# Nanobody substitutions at the surface of a Nevevirus VRR-NUC domain

The surface this nanobody covers on the Nevevirus VRR-NUC domain-containing protein consists of two helices, a short strand and nearby loops. It mixes acidic and basic side chains with exposed hydrophobic ones. All structures and binding effects here are computed, and none has been measured.

Target sequence: MNEAKFQNTVLKPRIKDTFPGCIVMKNDPNIIQGIPDLTVLYQDKYALLEVKKSRTAPHQPNQDYYIEEVQNMGGYARFVYPENIEEVLADMNLWFNK

Starting nanobody: QVQLVESGGGLVRTGGSLRLSCAASGSTSRFGSFKWYRQAPGLQREWIATIYQYGGAKYASSVEGRFTGSRENEETVYLYLNNLEPEDTAVYYCEVEQLASGELYWGQGTQVTVSS

Predicted starting complex, target first:
Amino acid sequence: MNEAKFQNTVLKPRIKDTFPGCIVMKNDPNIIQGIPDLTVLYQDKYALLEVKKSRTAPHQPNQDYYIEEVQNMGGYARFVYPENIEEVLADMNLWFNK
Amino acid sequence: QVQLVESGGGLVRTGGSLRLSCAASGSTSRFGSFKWYRQAPGLQREWIATIYQYGGAKYASSVEGRFTGSRENEETVYLYLNNLEPEDTAVYYCEVEQLASGELYWGQGTQVTVSS
Repeated sequence: MNEAKFQNTVLKPRIKDTFPGCIVMKNDPNIIQGIPDLTVLYQDKYALLEVKKSRTAPHQPNQDYYIEEVQNMGGYARFVYPENIEEVLADMNLWFNK
Repeated sequence: QVQLVESGGGLVRTGGSLRLSCAASGSTSRFGSFKWYRQAPGLQREWIATIYQYGGAKYASSVEGRFTGSRENEETVYLYLNNLEPEDTAVYYCEVEQLASGELYWGQGTQVTVSS
């Protein structure tokens, strides 16, 4: 499954189902190169997700940097792919209810 | 370079208890979820527990109710093994995700041996 198909047909629907009423925003890499693909707003917190088609898919410039920067700000940020989606959703639920 | 070290294994009798620990180091990035696996001789590696970044844990049905995972801090988790049976004899491994890269790291394993 390619990355766009995973994001649009699997990940986004699962996020909306898991976090009812959340806002999912697609971030523009042409403004900030390497910004994570998605911002999820839910309750009083946020999560940034970089979407990959697989765990071993190559990273683009600055993707690792922005994941780390968001984590250093005290926010939630992770790479997400088909192999870890269930783990990430469970972890995000703990994060949002923290 | 990330290093992951398991410890706390040993020889115990049936019904005994052990505490395993897993410590991660060597990263400029924070660590995400830790996972515990085990591998008995001649068998495939079996997932047994996940300890999430923000607390909480999930267990395989084979160990639920007997094993308890906890997270001391971002770098260290424990796995409490209770009511051990000979079938629990295995090398126990932990795995951690480095968050900035998404890379997974494994430790060398720690041997648990449960005698009759």

Numbering runs sequentially along each chain, not by an antibody scheme. Substitutions are always in the nanobody, and each mutant is made from and compared with the parent, meaning the best design so far.

## CDR2, Lys35 and the target's C-terminal helix

Flag on Y54A: a predicted affinity gain. Tyr54 in CDR2 lies against target Tyr76, Leu94, Trp95 and Lys98. Alanine still touches Leu94 and Trp95, and its backbone now hydrogen-bonds to target Asp91 and Lys98, so the smaller side chain may let the loop settle closer. In CDR1, Ser29 and Ser33 gain bonds to target Glu68 and Arg78, while Arg30 trades target Gln71 for Asn72. This mutant becomes the parent.

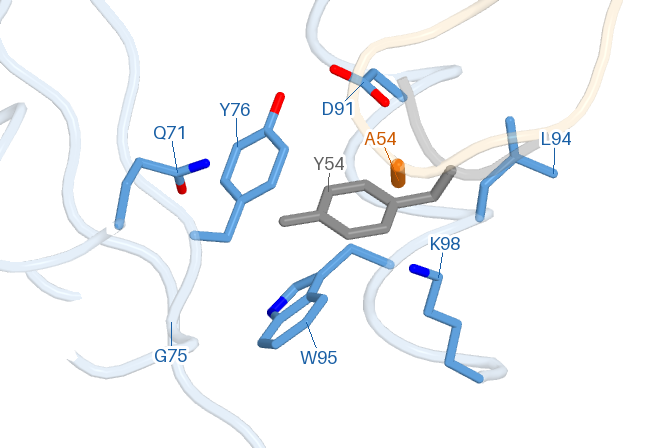
Y54A near target Tyr76, Asp91, Leu94, Trp95 and Lys98, with the old side chain gray, the new one orange and target residues blue. Throughout, dashed lines are the polar contacts of just the one model drawn; a bond that most other predictions lack is treated as absent in the text.

It seems from the prediction that K35L binds less strongly than the parent. Lys35 in CDR1 forms a salt bridge with target Glu87, whereas uncharged leucine finds no lasting partner. The bond from Ser33 to target Arg78 also goes, as do Gln53's contacts with target Tyr76 and Ala77. Lysine stays.

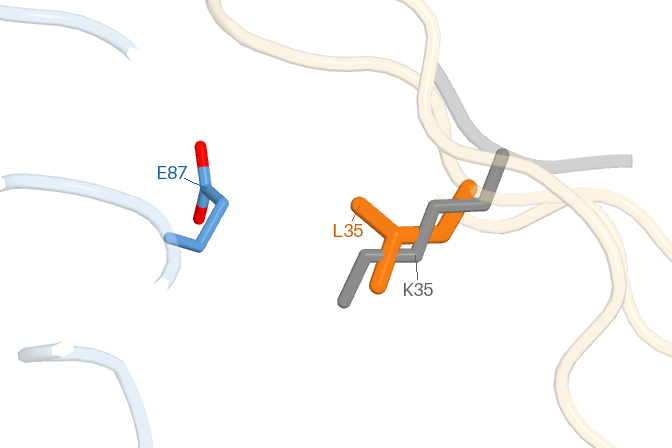
K35L beside target Glu87.

Y52L is expected to bind less avidly than the parent. Tyr52 in CDR2 stretches across target Glu87, Ala90, Asp91 and Leu94. The mutant has no reliable modelled pose, so I can only infer that leucine is a poor replacement for a broad ring on this partly polar helix face.

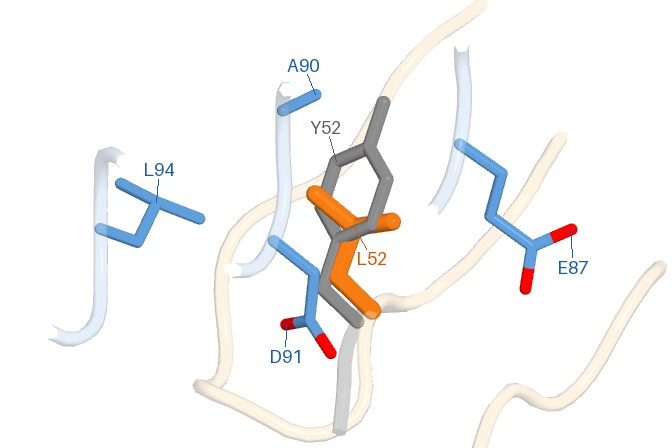
Y52L with target Glu87, Ala90, Asp91 and Leu94.

After A54N, the modelled interface is about as stable as before. Asparagine keeps alanine's hydrophobic contacts and backbone bond to target Asp91, and its side chain bonds to Asp91 and Lys98. However, the backbone bond to Lys98 goes, along with those from Ser29 and Ser33 to target Glu68 and Arg78. Gains and losses may cancel, and alanine stays.

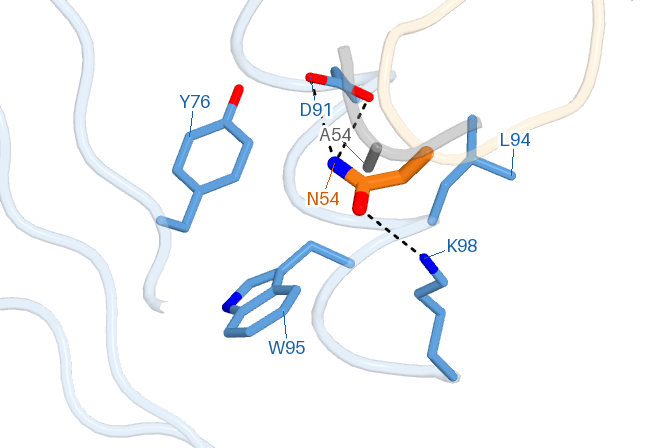
A54N among target Tyr76, Asp91, Leu94, Trp95 and Lys98.

With Q53A, predicted engagement with the target fades. Gln53 reaches from CDR2 to hydrogen-bond with target Gln71 and the Ala77 backbone, resting against Tyr76 and Arg78. Alanine retains only the backbone bond to target Asp91, and several CDR1 bonds disappear too. Glutamine's length and amide both look useful, and it stays.

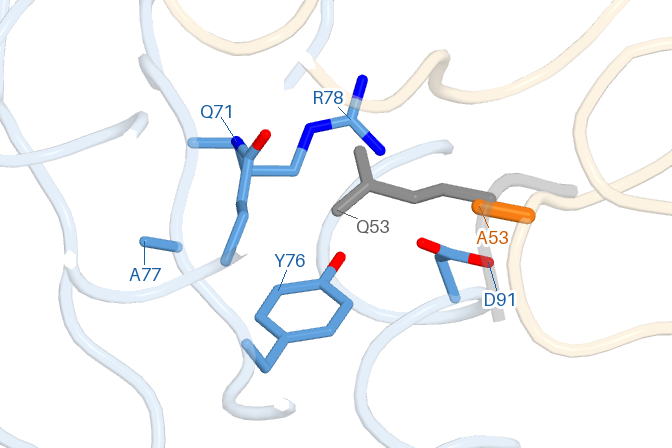
Q53A with target Gln71, Tyr76, Ala77, Arg78 and Asp91.

## CDR3 and CDR2 around the target strand

My guess from the modelling is that L99D greatly weakens binding. Leu99 in CDR3 nestles against target Ile67, Gln71 and Arg78, and with aspartate no dependable pose emerges. Despite the nearby arginine, this spot probably needs nonpolar bulk, and shielding a carboxylate from water is costly.

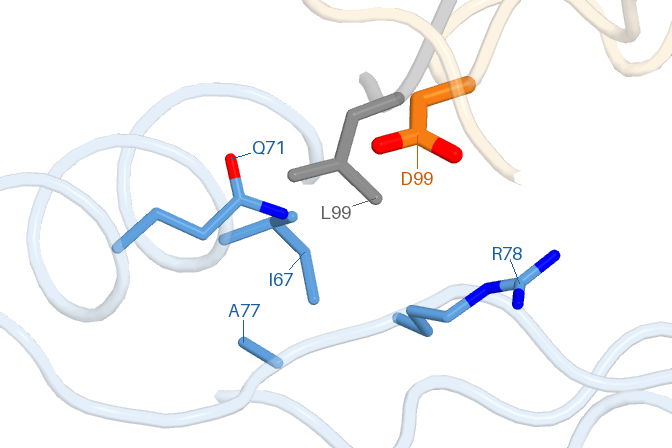
L99D near target Ile67, Gln71, Ala77 and Arg78.

Flag on Y52K: a large predicted affinity loss. Lysine might seem suited to target Glu87 and Asp91, but the complex cannot be placed with confidence. Taken with Y52L, this suggests that neither aliphatic bulk nor complementary charge replaces the ring's coverage of the helix. Tyrosine stays.

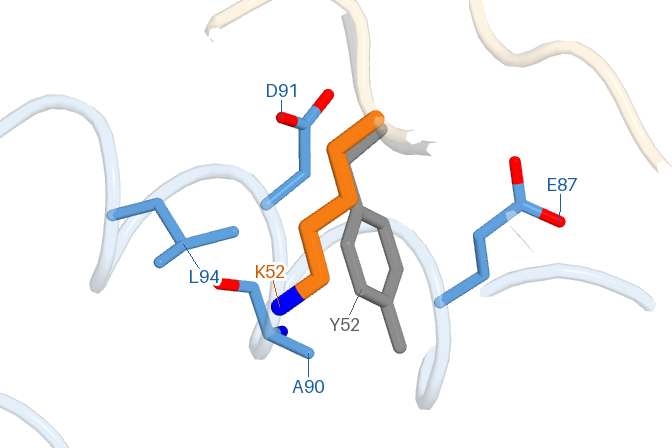
Y52K laid onto the earlier design's pose, with target Glu87, Ala90, Asp91 and Leu94.

It seems that G102S binds more strongly than the parent in the model. Glycine and serine at this CDR3 position make the same backbone hydrogen bond to target Arg55, so the contacts do not explain the gain. Serine may restrict the loop's flexibility in a helpful way. G102S joins Y54A in the parent.

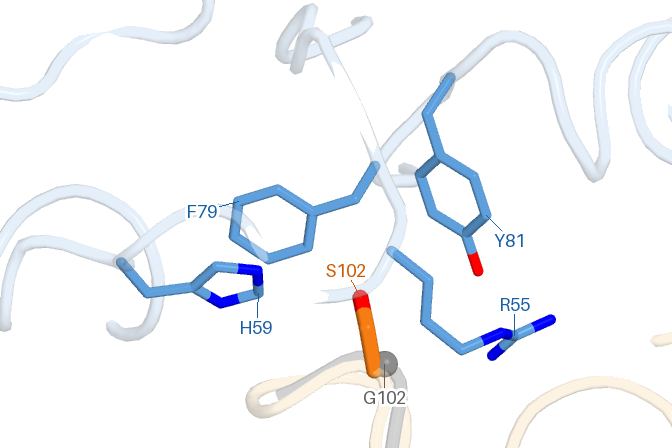
G102S near target Arg55, His59, Phe79 and Tyr81.

Q53P is predicted to bind far less avidly than the parent, and its pose is uncertain. In this parent, Gln53 bonds to target Gln71, Ala77 and Arg78, and through its backbone to Asp91. Proline lacks both the side-chain amide and a backbone NH, and it constrains the loop. That could explain a larger loss than with alanine, which keeps the backbone bond.

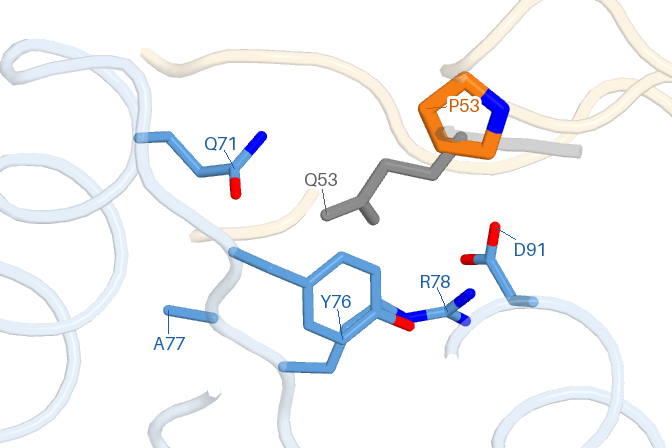
Q53P laid onto the earlier design's pose, with target Gln71, Tyr76, Ala77, Arg78 and Asp91.

## The loops facing target Arg78, Arg55 and Leu94

After G32S, the computed interface is much more stable. Gly32 in CDR1 has no steady contact, while serine hydrogen-bonds to target Arg78. That arginine already meets Ser33, Gln53, Glu97 and Leu99, so a small hydroxyl plausibly extends the network without crowding it. The parent now carries Y54A, G102S and G32S.

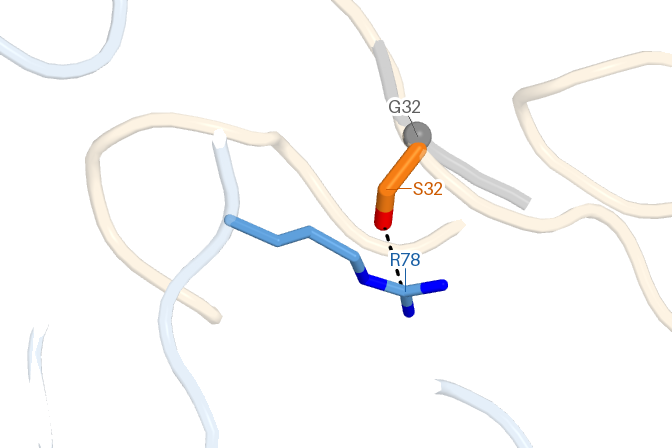
G32S beside target Arg78.

With the reversion S102G, predicted engagement falls off. In this background, glycine loses the backbone bond to target Arg55 and only grazes Arg55 and His59. Gln53 also shifts its packing from target Arg78 to Tyr76. The result fits the idea that serine steadies CDR3, and serine stays.

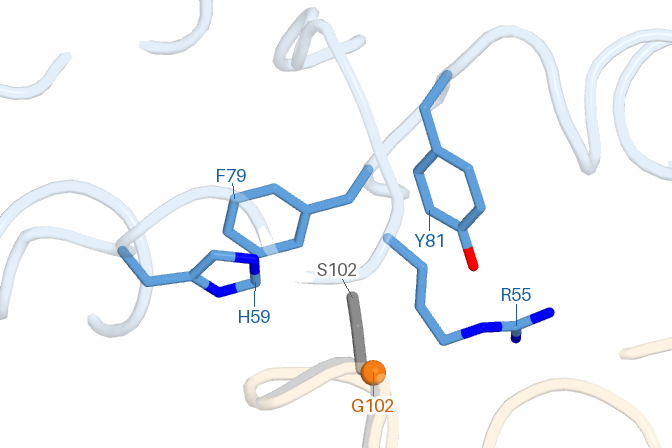
S102G near target Arg55, His59, Phe79 and Tyr81.

Going by the prediction, my guess is that L99T weakens binding. Of leucine's partners, target Ile67, Gln71 and Arg78, the shorter threonine reaches only Gln71. Being neutral and partly nonpolar may make it less damaging than aspartate, but leucine stays.

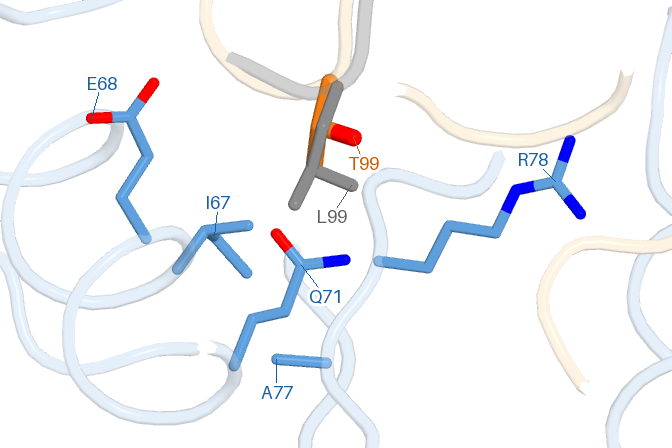
L99T with target Ile67, Glu68, Gln71, Ala77 and Arg78.

Flag on A54G: a large computed drop in affinity. Removing the methyl group loses the contacts with target Leu94 and Trp95, and the backbone bond to Lys98 goes too. Neighboring Gln53 loses its bond to target Ala77 and its packing against Arg78. Position 54 apparently needs a modest side chain to touch the hydrophobic patch and perhaps steady the loop, so alanine stays.

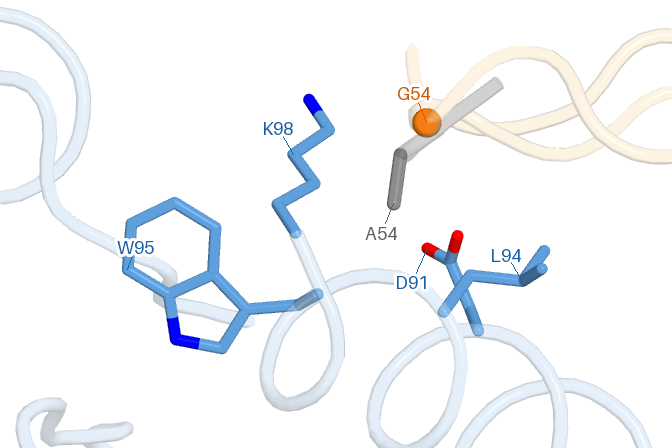
A54G with target Asp91, Leu94, Trp95 and Lys98.

## Around target Glu87 and the edge of CDR2

It seems that S33T binds about as strongly as the parent in the model. Both residues hydrogen-bond from CDR1 to target Arg78 and Glu87, which suggests the hydroxyl is the working part. Threonine adds some packing against Glu87, and Gln53 picks up target Tyr76, without a clear benefit. Serine stays.

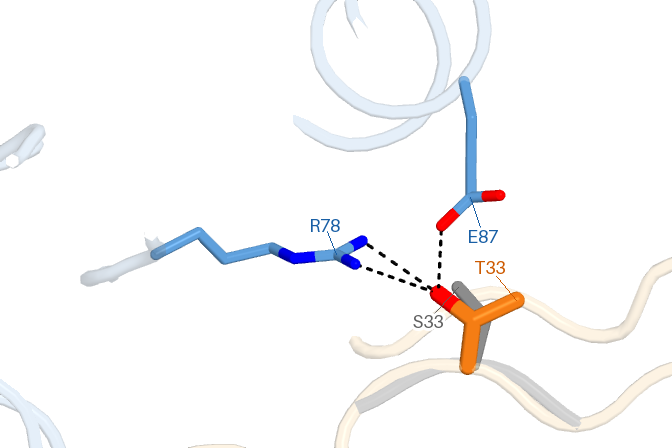
S33T with target Arg78 and Glu87.

G55Q is expected to bind less avidly than the parent. Gly55 in CDR2 just brushes target Leu94, and glutamine just brushes target Lys98, so the contacts explain little. The turn may prefer backbone angles that come easily to glycine, which stays.

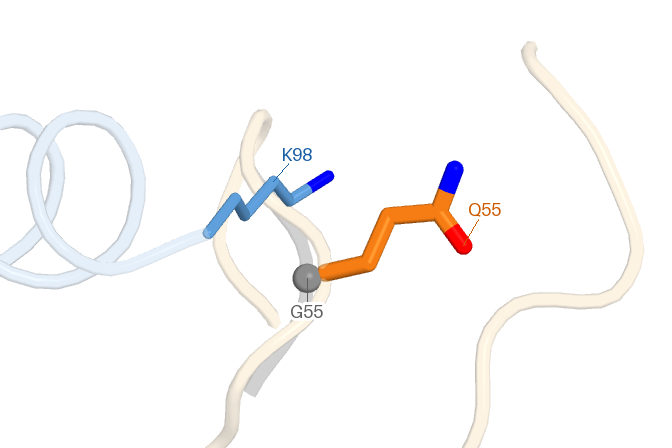
G55Q near target Lys98.

After E97G, the predicted interface is far less stable. Glu97 in CDR3 forms a salt bridge with target Arg78 and a hydrogen bond with Tyr81. Glycine makes neither, and Ser33 loses its own bond to Arg78. Glu97 does sit near the like-charged target Glu87, but its interactions appear to outweigh any repulsion, and it stays.

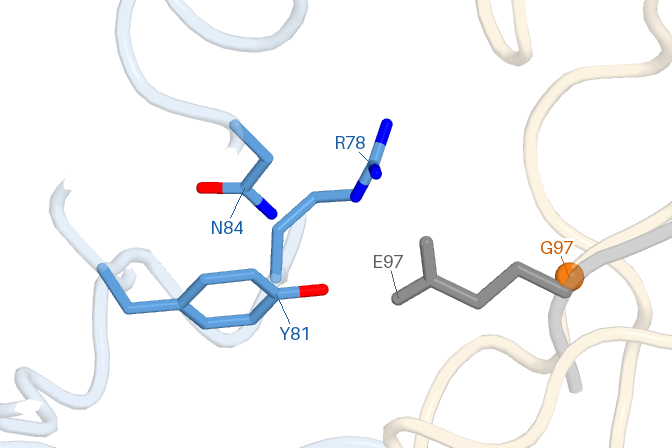
E97G with target Arg78, Tyr81 and Asn84.

With K35N, engagement is predicted to weaken. Asparagine is polar but short and neutral, and the salt bridge to target Glu87 dwindles to a marginal touch. Together with K35L, this points to a need for lysine's charge and reach.

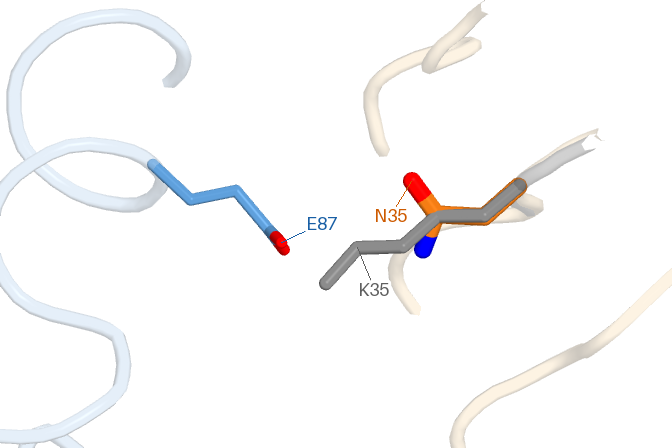
K35N beside target Glu87.

## The whole interface

The best design carries G32S, Y54A and G102S. It is predicted to bind far better than the starting nanobody, with a confidently modelled interface.

Final nanobody: QVQLVESGGGLVRTGGSLRLSCAASGSTSRFSSFKWYRQAPGLQREWIATIYQAGGAKYASSVEGRFTGSRENEETVYLYLNNLEPEDTAVYYCEVEQLASSELYWGQGTQVTVSS

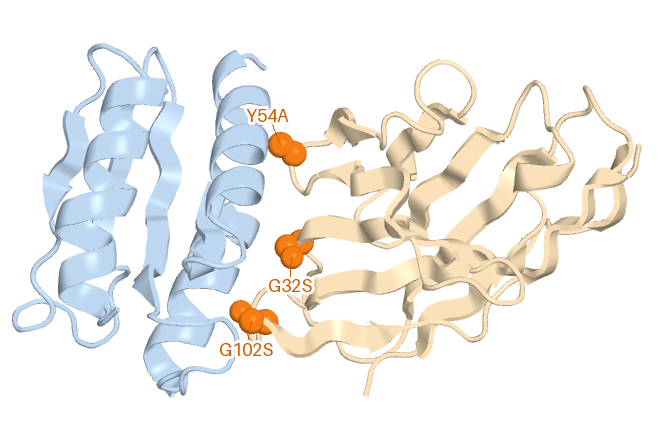
The final complex, with the target pale blue, the nanobody pale orange and side chains that differ from the start as orange spheres.

The predictions favor a binder that surrounds target Arg78 with a carboxylate at 97, small hydroxyls at 32 and 33, and glutamine at 53, which also reaches target Gln71 and Ala77. Threonine does about as well as serine at 33. Target Glu87 is best met by the long, positive Lys35.

For packing, they favor tyrosine at 52 along the helix and leucine at 99 against target Ile67. Position 54 suits a compact side chain that touches target Leu94 and Trp95 while its backbone bonds to Asp91, with alanine and asparagine about equal. Glycine at 55 and serine at 102 are preferred, possibly for loop shape.

The changes to avoid, by these predictions, are removing the charge at 35 or 97, replacing the ring at 52 with leucine or lysine, and putting a short polar or acidic residue at 99. Alanine or proline at 53 also fares worse, as does either extreme of size at 54, whether tyrosine or glycine.